The target was the eukaryotic large ribosomal subunit protein uL14.

Target sequence: MYFRISLGLPVGAVINCADNTGAKNLYIISVKGIKGRLNRLPAAGVGDMVMATVKKGKPELRKKVHPAVVIRQRKTYRRKDGVFLYFEDNAGVIVNNKGEMKGSAITGPVAKECADLWPRIASNAGSIA

Starting minibinder: DDDEDELFAVLANNLSPKKAKRLKNYYLKEKDKLDENQVKLIIAVLKNLVLAGGGKGYKKSTIKSLADTFKEFGLDEIFKKIMKILSQ

Computed backbone of the complex, before any changes:
């Protein structure tokens, strides 16, 4: 049970793809699980599932809509223990609707908030921060 | 399926009945002509445009990049129509 993470990744944001699928980036087109409030901008943070397209990467990944999970964010957020932190980049990994990774490996650390929510991502993480 | 139901709920909860019906009917008319990824793009983006006050909360650069994405998927005219309906 975590405090609400400060959200830094709106629709239109481009983030690094940290998996080994062949996608280099992910363009966020929607954030899953956002409850409707008029005039509220949807945004994602670590551990959120988004729908994304690939703007750079293998042709077979282009012109497709991929679910993805945010694993790192630059926007500072506060953990329950009072620690404030941020990551050096914004990054995500491609998953299916069940949260199972399309790739088999993750470059760089995975935020603990993401690893706690997504066991399949955690199992492929080389480090969890 | 479940994504469609969520879209229709977002339309109904956040738009006038007339505008919600017009967008729903337009989507239903067009979806049979489209592939799976085209439909996923429309559903995803339309939900977020509606929640963002018909796109009024997005920067011009964001609207442009969404339009460019629709064009890449062959959906330029659908995006224009969606934006027109939302602006009315």

All structures and effects described here came from computational prediction, with no binding measured.

The first variant, Asp3Trp/Asn14Gly/Leu41Trp, was predicted to impair binding severely. The binder's Leu41, on helix 3, had rested against target Ile29. Tryptophan there also reached target Thr53 and Val65, and Trp3 found contacts of its own, but the binder shifted and lost packing against target Val11 and Tyr27. The added bulk may have unseated it.

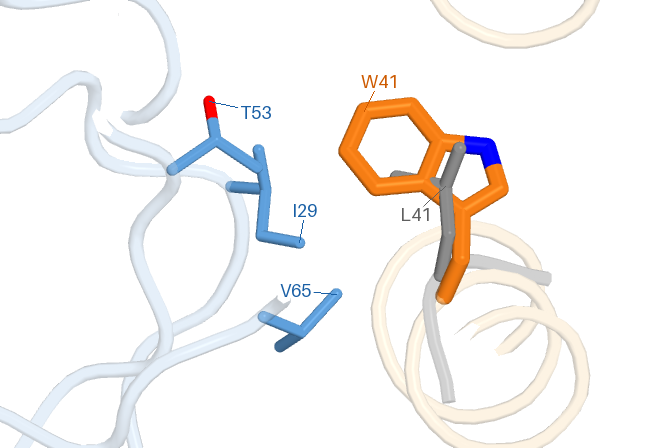
Leu41Trp beside target Ile29, Thr53 and Val65, with the old side chain in gray, the new one in orange and target residues in blue. These views use one predicted model apiece and draw its polar contacts as dashes; the text counts only contacts that most of the models share.

Asn48Tyr/Leu66Tyr had a strongly negative predicted effect. Position 48 kept target Pro42 but lost Ser30, while position 66 kept target Val11 but gave up both its packing and its backbone hydrogen bond with Tyr27. Two large rings were perhaps more than these sites could accommodate.

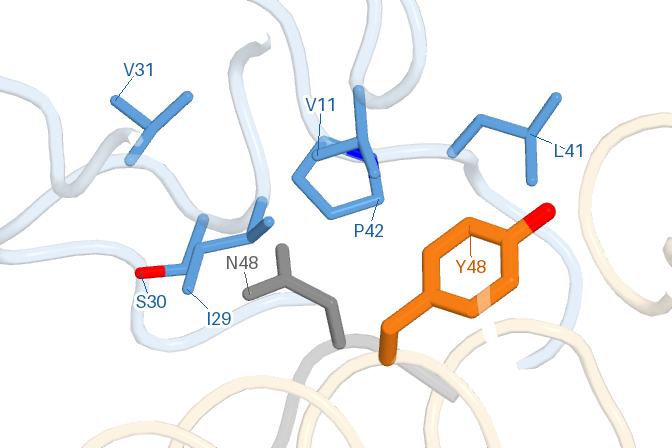
Asn48Tyr among target residues including Ser30, Val31 and Pro42.

Asp3Pro/Tyr58Glu/Glu72Val/Phe73Asp was expected to reduce affinity sharply, and the binder could not be placed reliably. Tyr58 had covered target Val11 and Leu41, Glu72 had formed a salt bridge with target Lys55, and Phe73 had nestled among target Thr53, Lys63, Lys64 and Val65. Replacing two packed rings with carboxylates, which are costly to bury, was a likely cause.

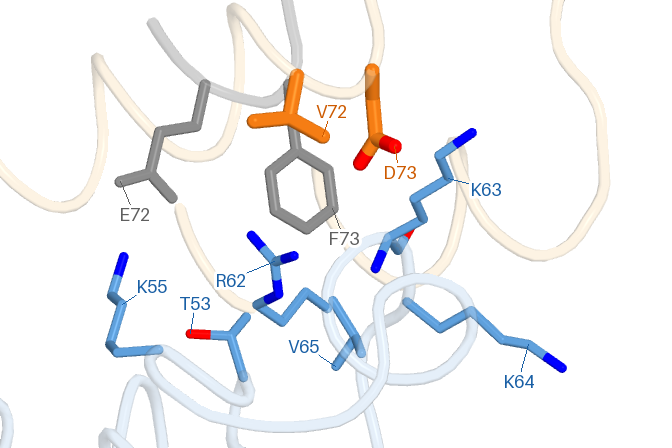
Phe73Asp and Glu72Val with target Thr53, Lys55 and Arg62 through Val65.

Asn14Thr/Ser65Ala/Leu66Phe was predicted to diminish binding. On helix 4, alanine lacked the hydroxyl with which Ser65 had bonded to target Tyr27. Phe66 retained leucine's packing partners, but the binder's Tyr58 lost target Val11, hinting that the larger ring disturbed its surroundings.

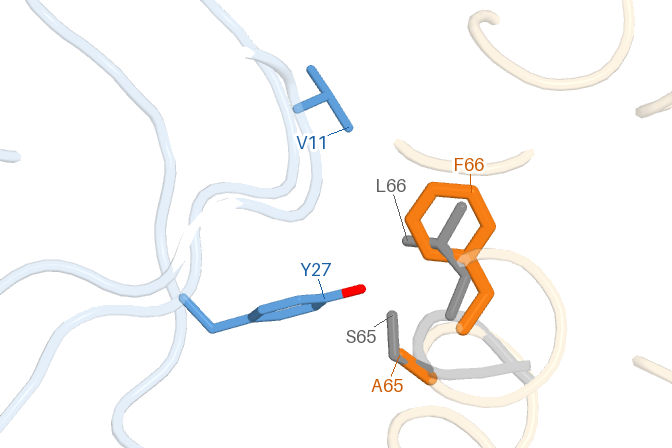
Leu66Phe and Ser65Ala next to target Val11 and Tyr27.

For Ser65Ala/Phe73Asn, the predicted effect was heavily negative. The small, polar Asn73 only grazed target Val65, and the binder's Asn37 and Lys40 also let go of that target loop. This suggested that the phenyl ring helped hold a whole end of the interface in place.

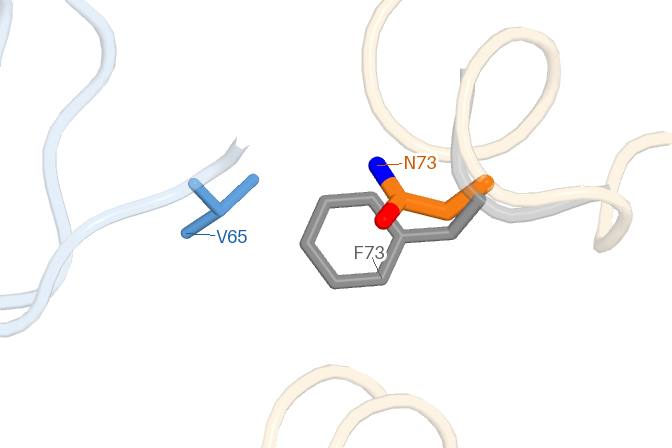
Phe73Asn near target Val65, with the old binder laid onto the new pose.

Ala44Val/Phe73His was predicted to impair binding greatly, leaving no trustworthy model of the complex. Histidine is aromatic but smaller and more polar than phenylalanine, and valine added a branch where Ala44 had met target Ile29. Either could have spoiled the fit.

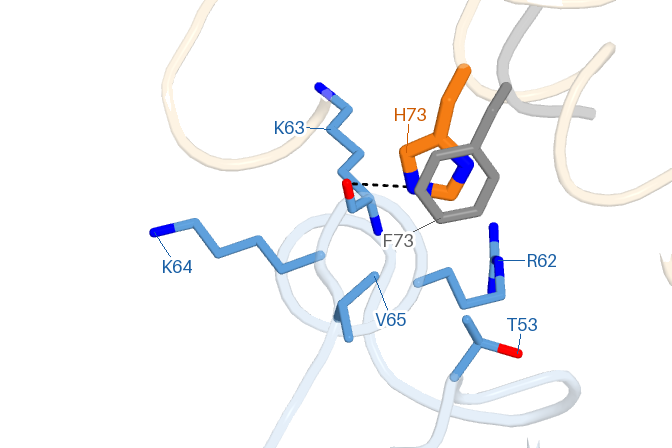
Phe73His with target Thr53 and Arg62 through Val65.

Asn37Leu/Lys40Arg/Ala52Gly/Thr69Met was expected to reduce affinity steeply, again with the binder's placement uncertain. Asn37 had hydrogen-bonded to the backbone of target Val65, and Thr69 to target Lys55. Leucine and methionine side chains are poor substitutes in such bonds, which may have contributed.

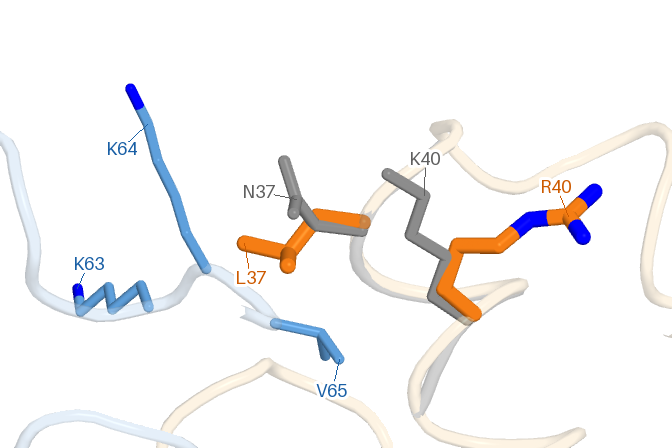
Asn37Leu and Lys40Arg by target Lys63, Lys64 and Val65, with the variant laid onto the earlier design's pose.

The predicted effect of Leu51Met/Glu72His was negative. Leu51 had lain against target Gly36 and shared a backbone hydrogen bond with target Asn39, whereas methionine leaned on target Ile34 instead. His72, lacking glutamate's negative charge, lost the salt bridge to target Lys55 and found no lasting partner.

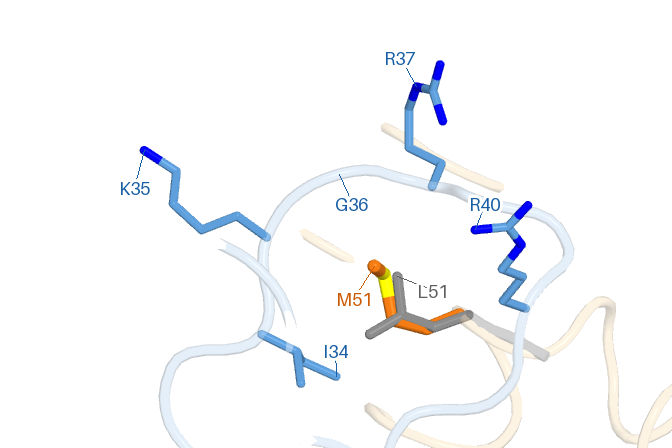
Leu51Met along target Ile34 through Arg37 and Arg40.

Ala44Leu/Val45Met/Ala52Ile left predicted binding about unchanged. The larger side chains reached further: Leu44 to target Ser30 and Met51, Met45 to target Ile29, and Ile52 to target Leu41. However, the binder's Leu41, Asn48 and Tyr58 lost earlier contacts, so gains and losses may have cancelled.

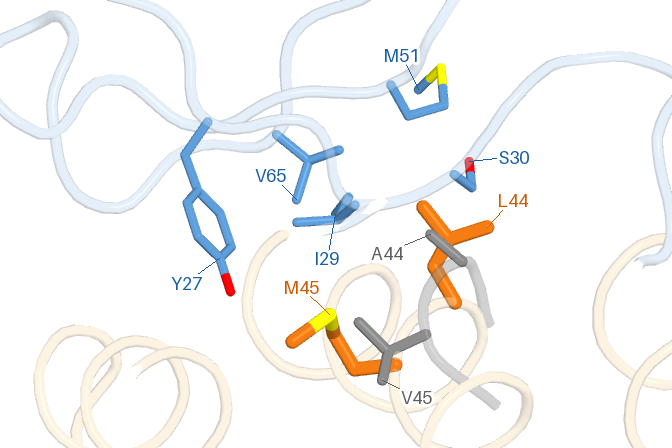
Ala44Leu and Val45Met facing target residues including Ile29, Ser30 and Met51.

Leu51Phe/Leu66Glu/Phe73Asp was predicted to diminish binding drastically, and no dependable arrangement emerged. Leu66 had met target Val11 and Tyr27, and like Phe73 it supplied nonpolar packing from helix 4. Putting acids at both sites probably undermined that face of the helix.

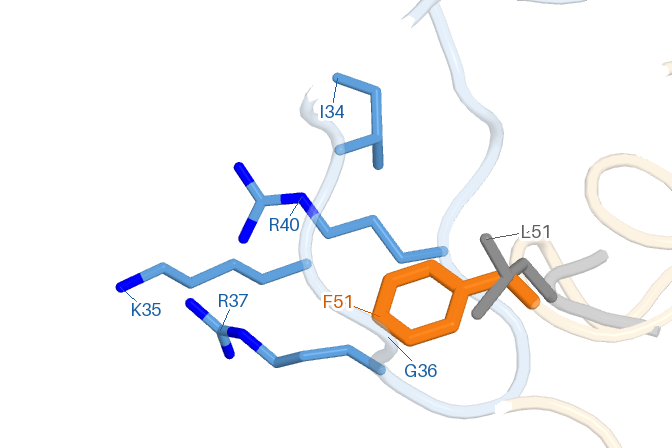
Leu51Phe near target Ile34 through Arg37, with the variant laid onto the earlier design's pose.

Val50Leu/Leu66Arg was expected to reduce affinity by a wide margin. Position 50 had little contact to lose, but Arg66 lost target Tyr27 and merely brushed target Val11, from which the binder's Tyr58 also withdrew. A positive charge seemed no better suited to this hydrophobic patch than a negative one.

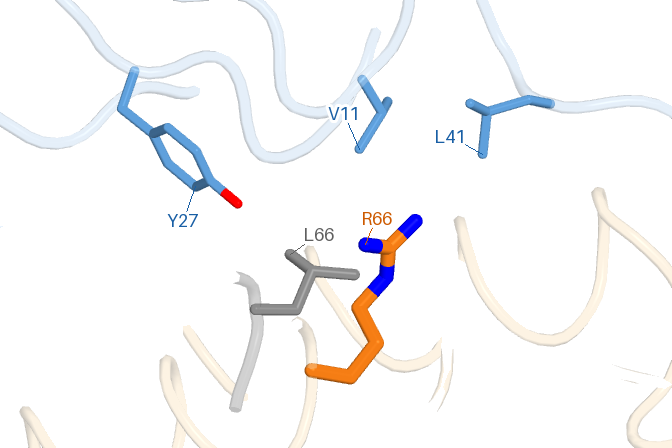
Leu66Arg with target Val11, Tyr27 and Leu41.

Gly57Asn/Ser65Gly was predicted to improve binding, and it replaced the starting sequence as the working design. In a binder loop, Gly57 had only skimmed target Leu41, while asparagine lay against it and hydrogen-bonded to target Asn39. Gly65 gave up the hydrogen bond to target Tyr27, so that bond appeared dispensable. The new loop contacts were a plausible source of the gain, though neither mutation was tested alone.

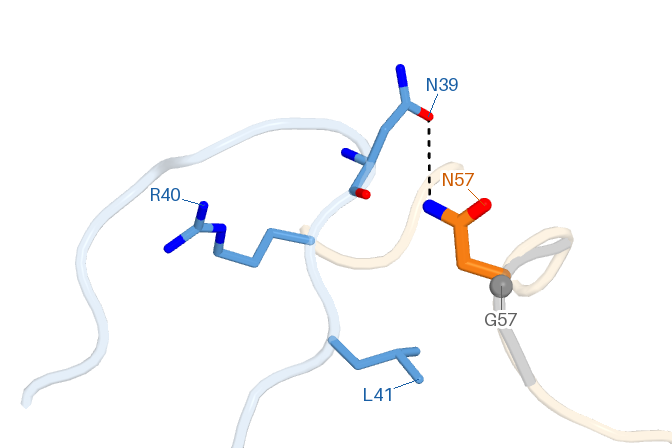
Gly57Asn beside target Asn39, Arg40 and Leu41.

Asn37Gln/Lys47Arg/Thr69Val/Glu77Pro was expected to enhance affinity further, and all four mutations were carried forward. Lys47 had lacked a stable partner, but arginine, with its several hydrogen-bond donors, engaged the backbone of target Val31 and Ile34. Gln37 preserved asparagine's contacts with target Lys64 and Val65. Val69 traded a hydrogen bond to target Lys55 for packing on target Tyr27, and Pro77 stayed off the interface.

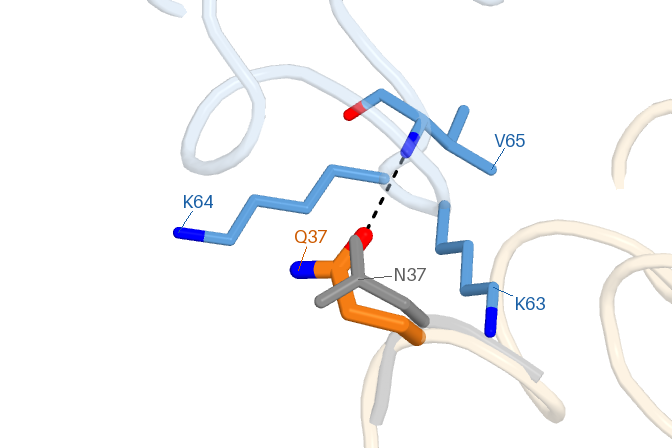
Asn37Gln alongside target Lys63, Lys64 and Val65.

Against this new working design, Leu66Ile/Phe73Gln had a large negative predicted effect. Ile66 lost target Ile29, and Gln73 kept only target Val65 of the ring's former partners. The binder's Gln37 and Lys40 detached from the same target loop, echoing the result with asparagine at 73.

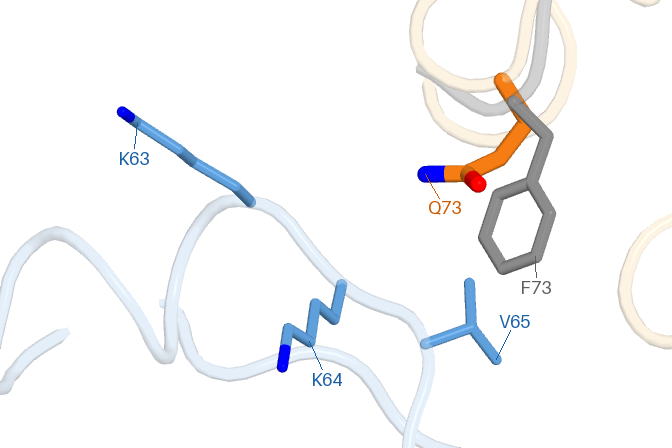
Phe73Gln near target Lys63, Lys64 and Val65, with the old binder laid onto the new pose.

Asn57Gly/Leu75Val/Lys84Glu made no appreciable difference to predicted affinity and was not kept. By now Asn57 touched target Asn39, Arg40 and Leu41 only lightly, which may explain why a return to glycine was tolerated. Positions 75 and 84, on helix 5, made no persistent contact before or after.

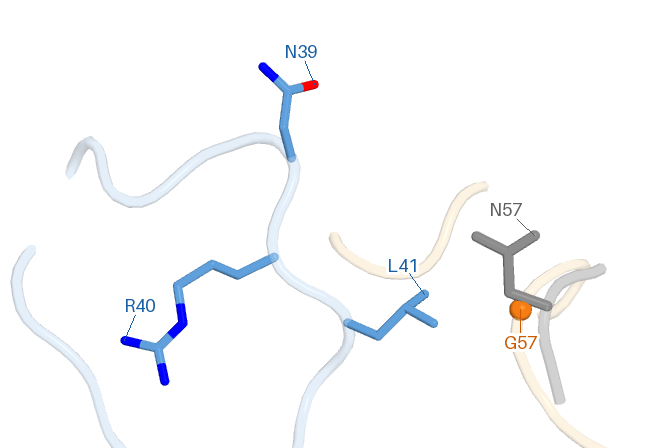
Asn57Gly with target Asn39, Arg40 and Leu41.

Lys40Ile/Arg47Tyr/Tyr58Met was predicted to impair binding. Ile40 still met target Val65, but Tyr47 bonded only to the backbone of target Ile34, losing Val31. Met58 held target Val11 while relinquishing Leu41 and Pro42, suggesting that a slender chain could not cover this patch as a ring had.

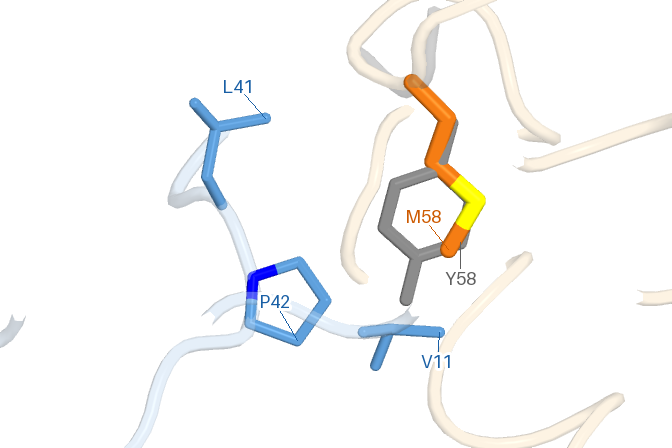
Tyr58Met next to target Val11, Leu41 and Pro42.

Glu6Trp/Gly65Leu/Val69Tyr/Phe73Tyr was expected to reduce affinity greatly, and the prediction could not settle on a complex. Three mutations enlarged the contact face of helix 4, at two sites near target Tyr27 and at the one by target Thr53 and Val65. Crowding was plausible, but the extra hydroxyl at 73 could not be singled out.

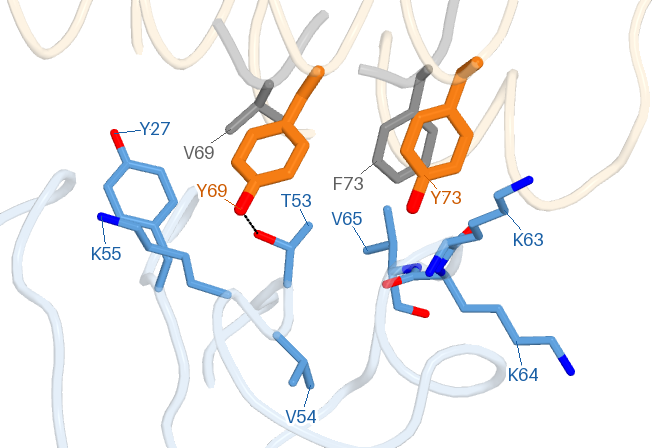
Phe73Tyr and Val69Tyr amid target residues including Tyr27, Thr53, Lys55 and Val65.

Lys40Met/Leu75Val/Lys84Glu was predicted to boost binding and became the working design. Met40 rested on target Val65 just as lysine had, and the helix 5 positions remained off the interface, so the contacts did not explain the gain. Since the same helix 5 mutations had appeared in a neutral variant, one reasonable inference was that an uncharged side chain at 40 better suited the nonpolar valine. That earlier variant had also changed position 57, however, which blurred the comparison.

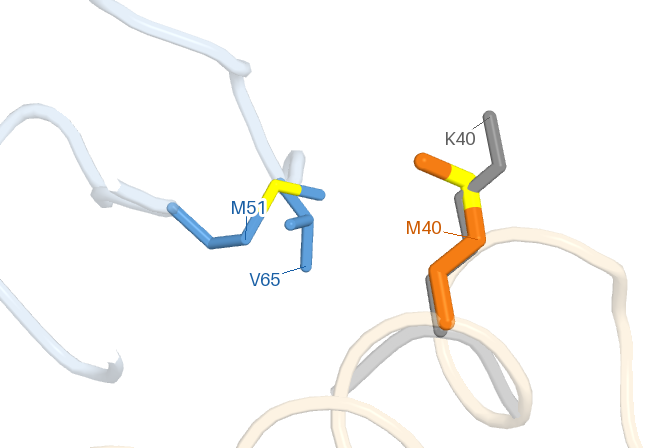
Lys40Met by target Met51 and Val65.

With Asn48Met/Ala52Leu/Tyr58Val/Phe73Ile, the predicted effect was strongly negative. Met48 lost asparagine's hydrogen bond to the backbone of target Val31, Val58 fell out of contact, and Ile73 reached only target Val65. The binder shifted, and although Leu52 picked up target Asn39, Arg40 and Leu41, new packing apparently could not replace the two rings and the polar bond.

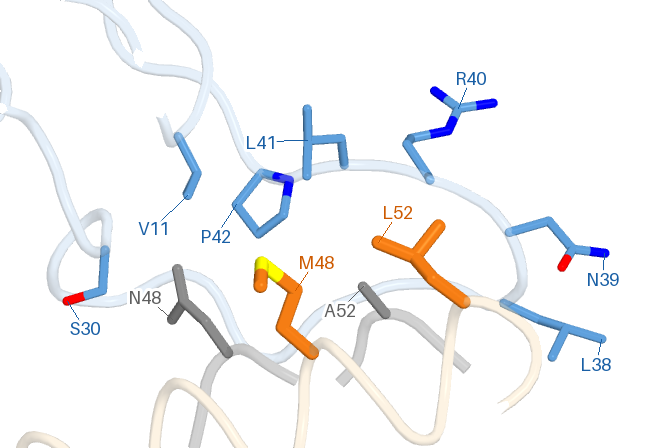
Asn48Met and Ala52Leu with target Val11, Ser30 and Leu38 through Pro42.

The best design overall carried Asn37Gln/Lys40Met/Lys47Arg/Gly57Asn/Ser65Gly/Thr69Val/Leu75Val/Glu77Pro/Lys84Glu. Together these mutations were expected to enhance affinity greatly over the start, and the interface was modelled with confidence.

Final sequence: DDDEDELFAVLANNLSPKKAKRLKNYYLKEKDKLDEQQVMLIIAVLRNLVLAGGGKNYKKSTIKGLADVFKEFGVDPIFKKIMEILSQ

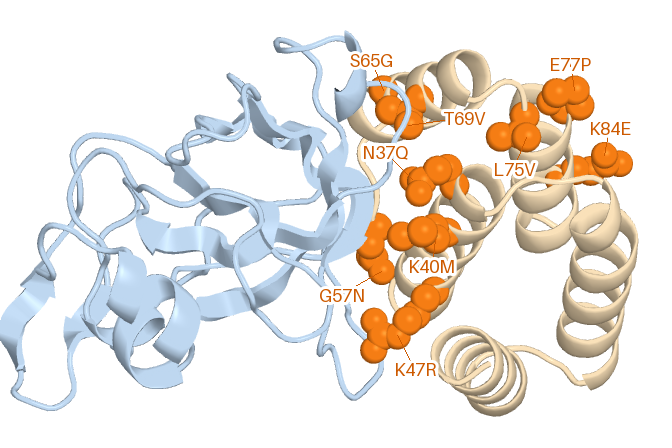
The final complex, with the target in pale blue, the binder in pale orange and side chains that differ from the start as orange spheres.

Against this target, the predictions favored three hydrophobic anchors on the binder: Phe73 against target Thr53 and the Lys63 to Val65 loop, Leu66 on target Val11 and Ile29, and Tyr58 across target Val11, Leu41 and Pro42. Every variant that replaced one of them fared worse, even with a similar residue, although each also carried other mutations.

Around those anchors, the predictions favored polar side chains that could bond to the target's backbone: an amide at 37 for target Val65, arginine at 47 for target Ile34, and asparagine at 48 for target Val31. They also favored keeping Leu51 against target Ile34 and Gly36 and an acid at 72 opposite target Lys55, with methionine at 40 and valine at 69 adding nonpolar packing and position 65 staying small. The changes to avoid were charged or polar residues at the anchors and several bulky additions to the contact faces of the helices, especially new aromatic rings. Extra contacts did little for predicted binding when they came at the expense of existing ones.